The target is a KTSC domain-containing protein from an Acidobacteriota bacterium: MPRAKKRTNRQRVKSSVIATVGYDAGDRRLEVAFHNGRVYAYLDVPASVYEKLVTAESVGKVFNEEVRPHYKAELVEDAVRV

The starting binder is an antibody Fv: VH: DVQLQESGPSLVKPSQTLSLTCSVTGDSITSRPWSWIRKFPGNRLEYMGFVSVGGETYYNPSLKSRISITRDTSKNQYYLDLNSVTTEDTATYYCANTNRGYWGQGTLVTVSA VL: DIVLTQSPATLSVTPGNSVSLSCRASQSISRALHWYQQKSHESPRLLIKYASTRVSGIPSRFSGSGSGTDFTLSINSVETEDFGMYFCQQPGEIFDTFGGGTKLEIK

Predicted structure:
């Protein structure tokens, strides 16, 4: 059986909603961990969008404007195992 | 195993504060976010809010100025206070962590004169 | 804001027959959709996570399918203990969204 894929390293950000953000440039995969304990991955995200997000004065605002409406999202399944 | 159990009054008068306790066993309340969810008589579910691992609280805008969620880590309990209730707040109240599929048994709270 | 619309509101079935319950999302949620069963006087029971992954201990007659906006819970050969409420849930970035539920009742 395949083992769990390599985890994306995530860093803390200053946001009321977002706890940590990580990026895998090889897969163009942006992972966003929220304070409710869930992780969403945003697919086919350019590195420039990731850099804009993590350098932003308001991470939440950039996320809502530059990430959320433009990139397909998926819930990271390992965070909800029973 | 993790168990959640709601407790509190089953009858509250309009304009009063509805106060409920969730007792958590088998897990530390500081290791996960914990939520309050209610089910109305017509079976509609409403997510009310949660407290994060770090102790920050997040509330459904529909309840914003009326809801308060707090926790007491020494008792491994967290609480719901809902102010200024009306008959429209009659519901079964659940404590929950839906990331794990943990739900309490639910407690029916009736708001009636 | 995501809205989950479940249909039908009530589904009457004779034990032994099979049924399908629908949940539709107002926008694509990929596979971020869970199914719960709730019988009278019981807490909700997680059946299916991530649209199609059956939770350990859930009978194989339950299955889920779909992705994007259209999701289906199927129950093959309904048993008498299956009657009750079924609802879908989208585990959101901050809050959960729930469907209005489908009542499965004996015909």
């Amino acid at each position: 059986m395949p083992r769990a894929k390599k985890r994306t390293n995530r860093q803390r950000v200053k946001s009321s909603v977002i706890a940590t953000v990580g990026y895998d440039a090889g897969d163009r995969r942006l992972e966003v961990a929220f304070h409710n304990g869930r992780v969403y991955a945003y697919l086919d995200v350019p590195a420039s969008v990731y850099e804009k997000l993590v350098t932003a004065e308001s991470v939440g605002k950039v996320f809502n404007e530059e990430v959320r409406p433009h990139y397909k999202a998926e819930l990271v399944e390992d965070a909800v195992r029973v | 195993d993790v168990q959640l159990q709601e407790s509190g009054p089953s009858l509250v008068k309009p304009s009063q504060t509805l106060s409920l306790t969730c007792s958590v066993t088998g897990d530390s309340i500081t290791s996960r976010p914990w939520s309050w969810i209610r089910k109305f008589p017509g079976n509609r579910l409403e997510y009310m809010g949660f407290v994060s691992v770090g102790g920050e609280t997040y509330y459904n805008p529909s309840l914003k100025s009326r809801i308060s969620i707090t926790r007491d880590t020494s008792k491994n309990q967290y609480y719901l206070d809902l102010n200024s209730v009306t008959t429209e707040d009659t519901a079964t109240y659940y404590c929950a962590n839906t990331n794990r599929g943990y739900w309490g048994q639910g407690t029916l709270v009736t708001v009636s004169a | 804001d995501i809205v989950l619309t479940q249909s039908p509101a009530t589904l009457s079935v004779t034990p032994g027959n099979s049924v399908s319950l629908s949940c539709r999302a107002s926008q694509s949620i990929s596979r971020a959709l869970h199914w719960y069963q709730q019988k009278s006087h019981e807490s909700p029971r997680l059946l299916i996570k991530y649209a199609s992954t059956r939770v350990s201990g859930i009978p194989s007659r339950f299955s889920g399918s779909g992705s994007g906006t259209d999701f289906t819970l199927s129950i093959n050969s309904v048993e008498t203990e299956d009657f009750g409420m079924y609802f879908c849930q989208q585990p959101g970035e901050i809050f959960d969204t729930f469907g209005g539920g489908t009542k499965l009742e004996i015909k």

Residues are numbered sequentially along each chain. All structures and binding outcomes here are computed predictions, with no assay behind them.

The site spans several target strands, their loops and a neighbouring helix. The heavy chain meets target S16, H35, N36 and R38. Light-chain CDR3 runs along N36, R38 and Y40, with its E93 and D96 forming salt bridges to target R68 and R38. Light-chain CDR1 and CDR2 cover target L75 and E77. The starting binder is our first lead.

The first design, heavy-chain P33A + light-chain L33R, is predicted to confer diminished binding. A33 rests against target N36 as the proline does, and light-chain position 33 has no steady target contact either way. New contacts elsewhere, including a salt bridge from light-chain R31 to target E74, leave the decline unexplained. Losing a rigid proline or placing a charge at a normally buried position could each be responsible.

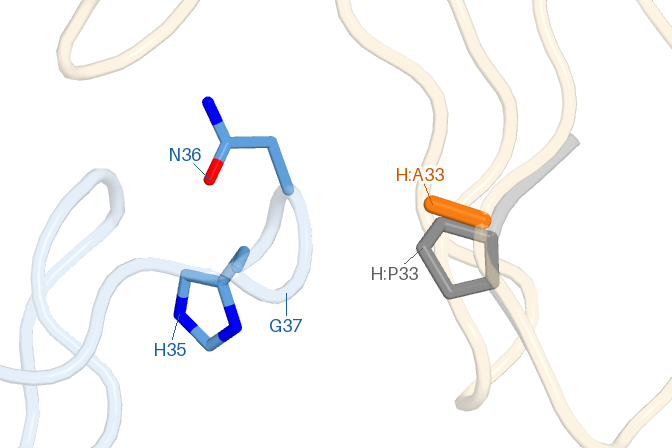
Heavy-chain P33A beside target H35, N36 and G37, with the old side chain gray, the new one orange and the target blue. Only one of the repeated predictions is pictured each time, with dashes for its possible hydrogen bonds; the text goes by what most predictions agree on, which may be fewer bonds.

With light-chain P91T, the modelled interaction loses a great deal of strength. In the current lead, this CDR3 proline lies against target R38 and L75 while its backbone hydrogen-bonds to Y40. The threonine variant has no reliable placement on the target. Proline probably supplies both a nonpolar surface and the backbone restraint that positions the loop.

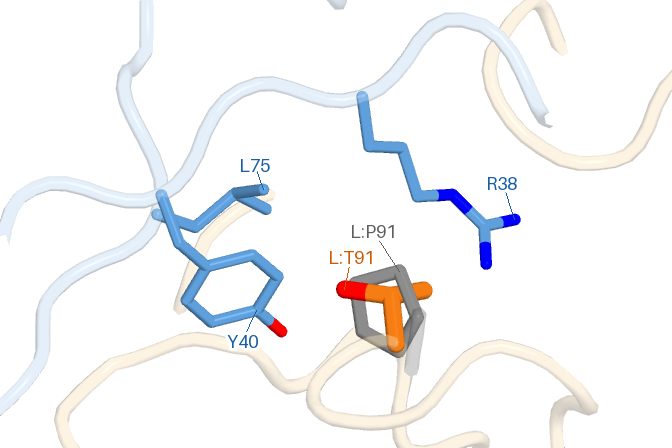
Light-chain P91T laid onto the earlier pose, near target R38, Y40 and L75.

For light-chain Y50A + G92N, the predicted strength of binding shrinks sharply. Y50 in CDR2 covers target L75 and E77, and the G92 backbone hydrogen-bonds to N36 and R38. No convincing complex emerges once both change. Alanine removes a broad ring and asparagine may crowd a tight turn, but we cannot separate the effects.

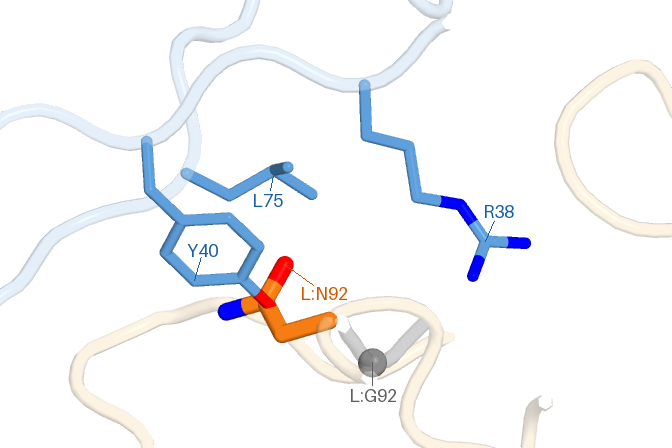
Light-chain G92N laid onto the earlier pose, near target R38, Y40 and L75.

Against the current lead, light-chain Y50P confers diminished binding in the prediction. Proline still touches target L75 and E77, although light-chain E93 stops leaning on Y40. Touching the same residues is evidently not enough: proline may offer too little reach, and its side chain cannot form hydrogen bonds.

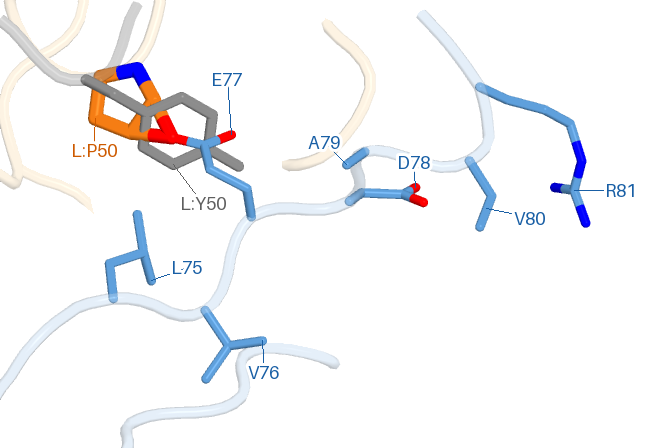
Light-chain Y50P beside the target stretch from L75 to R81.

The computed interaction of light-chain A32I + I94P loses much of its strength. A32 in CDR1 sits against target L75, while I94 contacts V17 and hydrogen-bonds to N36 through its backbone. The variant's position on the target is uncertain. Isoleucine may be too bulky at 32, and proline lacks a backbone NH and could bend CDR3; either might suffice.

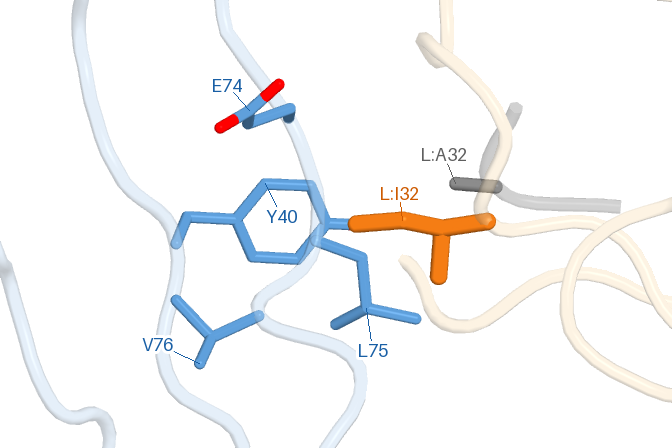
Light-chain A32I laid onto the earlier pose, near target Y40, E74, L75 and V76.

For light-chain Y50Q + I94L, the predicted strength of binding grows. Q50 stays against target L75, and its amide hydrogen-bonds to the L75 backbone and to E77. L94 preserves isoleucine's contacts with V17 and N36. Elsewhere, heavy-chain Y58 moves its hydrogen bond from target S16 to H35, and light-chain A32 shifts from L75 to Y40. The new polar bonds plausibly help, though neither swap is isolated. Both pass into the new lead.

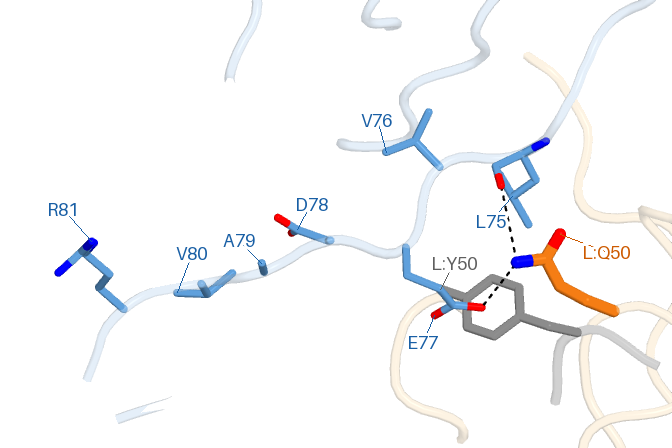
Light-chain Y50Q beside the target stretch from L75 to R81.

Light-chain A32G + Q50Y is expected to confer diminished binding relative to this lead. Glycine gives up alanine's contact with target Y40 and only grazes L75. Tyrosine lies against L75 and E77 without glutamine's hydrogen bonds. Both positions lose something, so the blame cannot be assigned.

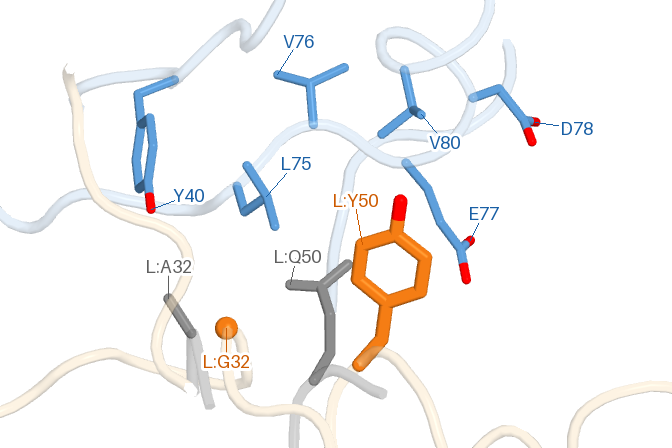
Light-chain A32G + Q50Y near target Y40, L75, E77, D78 and V80.

With light-chain Q89D, the modelled interaction gains strength. Q89, at the base of CDR3, only brushes target R38, and D89 makes no lasting contact. Heavy-chain N99 also nestles less closely against R38, so direct contacts do not explain the gain. A negative charge near that arginine may attract it from a distance. D89 joins the current lead.

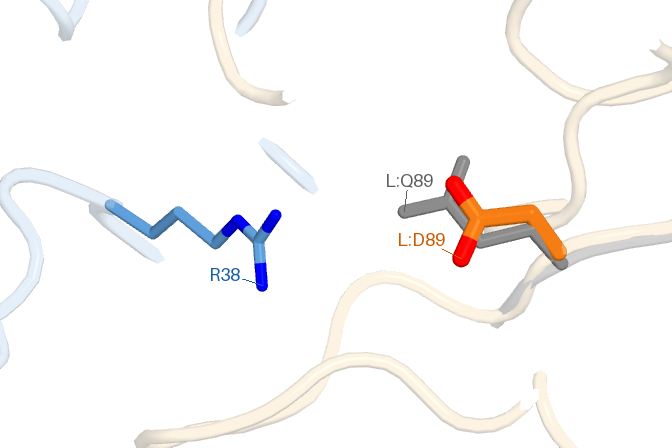
Light-chain Q89D near target R38.

For heavy-chain F50H + light-chain L94I, the computed strength of binding shrinks greatly. F50 in CDR2 lies against target H35 and N36, next to where L94 meets V17 and N36. The model cannot settle this variant on the target. Because the starting binder accommodates I94, suspicion falls on the smaller, more polar histidine, though it is never tested alone.

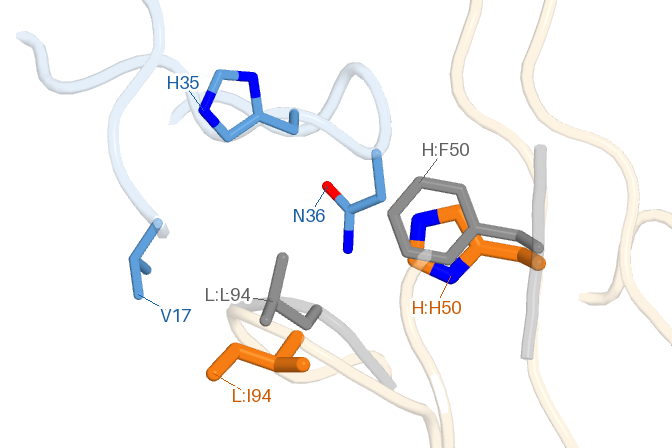
Heavy-chain F50H + light-chain L94I laid onto the earlier pose, near target V17, H35 and N36.

Light-chain Q50Y + F95K is predicted to confer improved binding over the current lead. The pose shifts. Y50 trades glutamine's hydrogen bonds for one to the target D78 backbone, and covers V80 as well as L75 and E77. K95, like the phenylalanine, only skims N36 and R38. Heavy-chain S52 and E56 take over from Y58 at target H35, and light-chain R31 regains a salt bridge to E77.

Q50Y also appears in an earlier, unfavorable pair, so its value seems to depend on its surroundings. K95 may act indirectly by reshaping CDR3. Both swaps are carried forward.

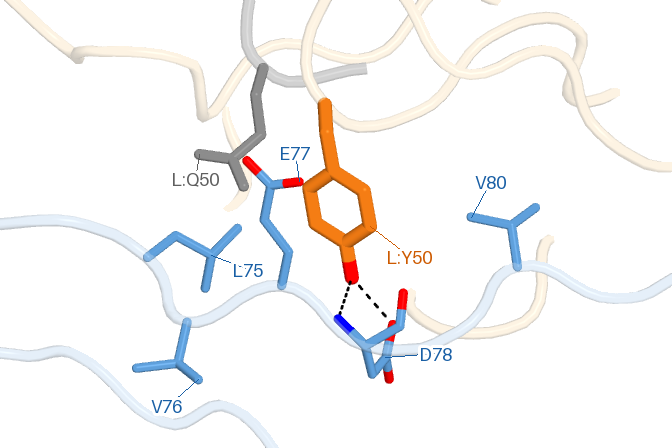
Light-chain Q50Y near target L75, V76, E77, D78 and V80.

The modelled interaction of heavy-chain R32D + light-chain S30A roughly keeps the strength of the current lead. Heavy-chain position 32 does not engage the target with either charge, and A30 loses only serine's glancing contact with target A73 and E74. Both CDR1 positions appear peripheral, and the lead stands.

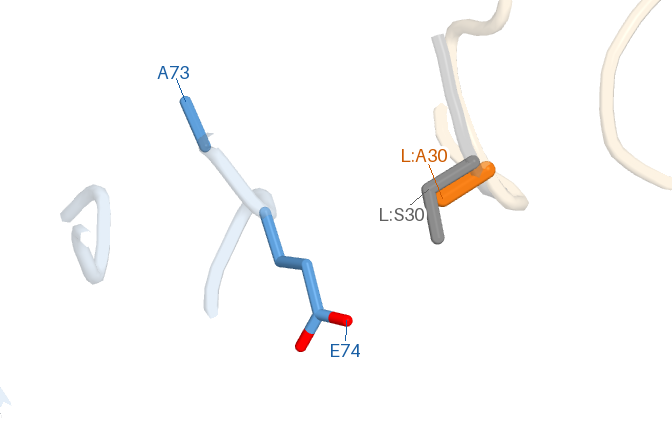
Light-chain S30A near target A73 and E74.

For light-chain R31L, the predicted strength of binding shrinks. Arginine forms a salt bridge with target E77, whereas leucine hardly reaches it. With only one swap involved, the lost charge pairing is the likely cause.

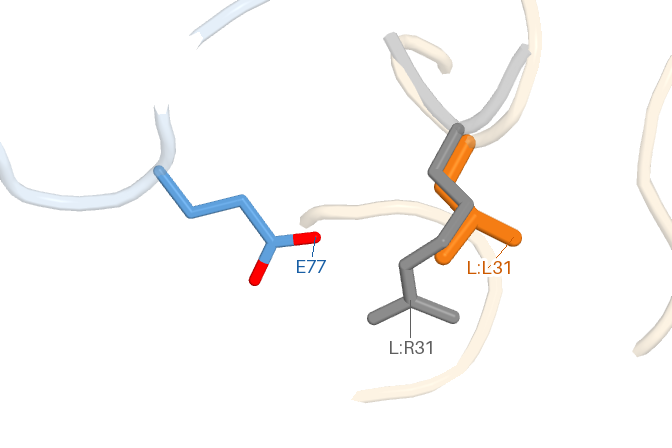
Light-chain R31L near target E77.

Heavy-chain S52R + light-chain S56N confers greatly diminished binding in the prediction. S52 sits against target H35, while light-chain S56 makes no regular contact. The variant yields no trustworthy binding arrangement. A long, charged arginine in serine's small space is the likelier problem, but the pair does not prove it.

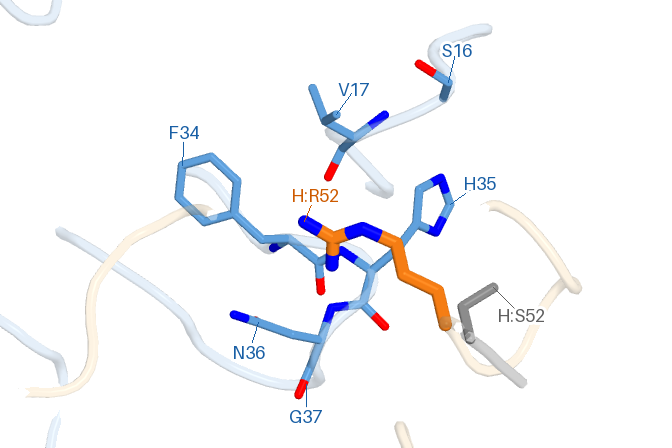
Heavy-chain S52R laid onto the earlier pose, near target S16, V17 and F34 to G37.

With heavy-chain E56K + light-chain G92F, the computed interaction loses a large amount of strength. In the current lead, E56 rests on target H35 and the G92 backbone hydrogen-bonds to R38. Here no dependable pose is found. Both designs that give position 92 a side chain fare badly, which suggests a need for glycine, although each has a second swap, in this case a charge reversal.

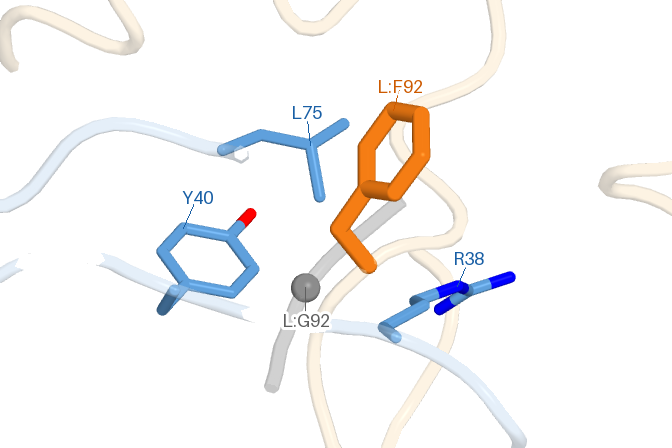
Light-chain G92F laid onto the earlier pose, near target R38, Y40 and L75.

For light-chain S30A alone, the predicted strength of binding persists, about unchanged. Serine lightly touches target A73 and E74, and alanine still grazes E74. The hydroxyl seems dispensable, which suggests that heavy-chain R32D is also near neutral in the earlier pair. The swap is not kept.

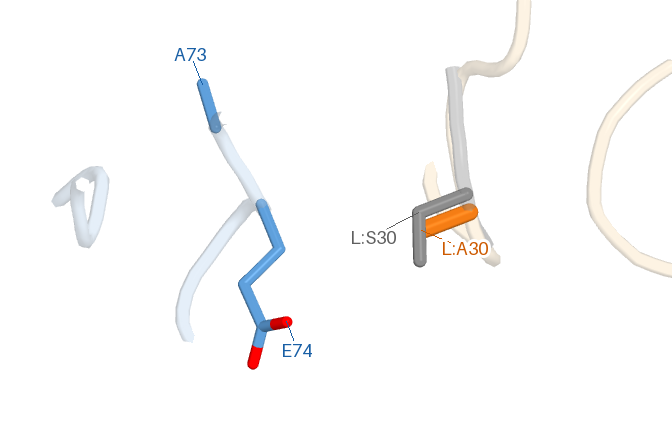
Light-chain S30A near target A73 and E74.

The best design overall carries light-chain Q89D + I94L + F95K, with tyrosine back at 50 and the heavy chain unchanged. It has a confidently modelled interface and is predicted to bind far better than the start: VH: DVQLQESGPSLVKPSQTLSLTCSVTGDSITSRPWSWIRKFPGNRLEYMGFVSVGGETYYNPSLKSRISITRDTSKNQYYLDLNSVTTEDTATYYCANTNRGYWGQGTLVTVSA VL: DIVLTQSPATLSVTPGNSVSLSCRASQSISRALHWYQQKSHESPRLLIKYASTRVSGIPSRFSGSGSGTDFTLSINSVETEDFGMYFCDQPGELKDTFGGGTKLEIK

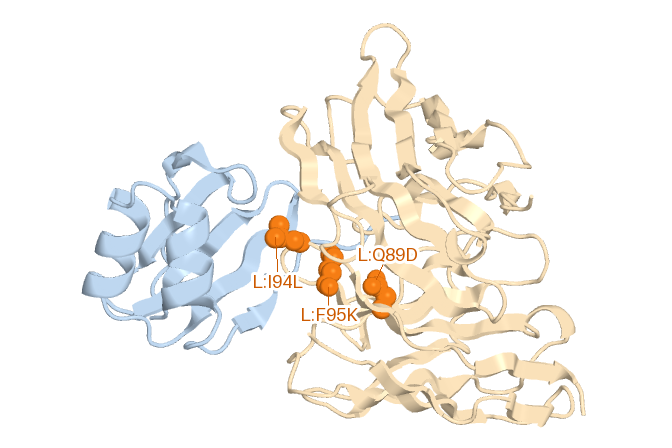
The final complex, with the target pale blue, the binder pale orange and side chains differing from the start as orange spheres.

The predictions favor an interface built around light-chain CDR3. It needs the rigid P91 against target R38 and L75, probably glycine at 92, and a nonpolar residue such as L94 against V17 and F34. Acidic residues face the target's arginines: E93 pairs with R68 and D96 with R38, while D89 helps without steady contact. These and the polar bonds from light-chain Q90 to Y40 and heavy-chain T98 and N99 to R38 seem worth keeping, though only position 89 among them is varied.

Along target L75 to V80, the predictions favor light-chain R31 opposite E77, a small alanine at 32, and a long side chain able to hydrogen-bond at 50, which is tyrosine in the best design, alongside K95. At target H35 and N36, they favor retaining heavy-chain P33, F50, the small S52 and E56, on evidence from paired swaps only. Light-chain 30 and heavy-chain 32 look tolerant. The changes to avoid are those that disturb the CDR3 backbone, crowd its closely fitted surroundings, shorten light-chain 50 to proline or remove the positive charge facing E77.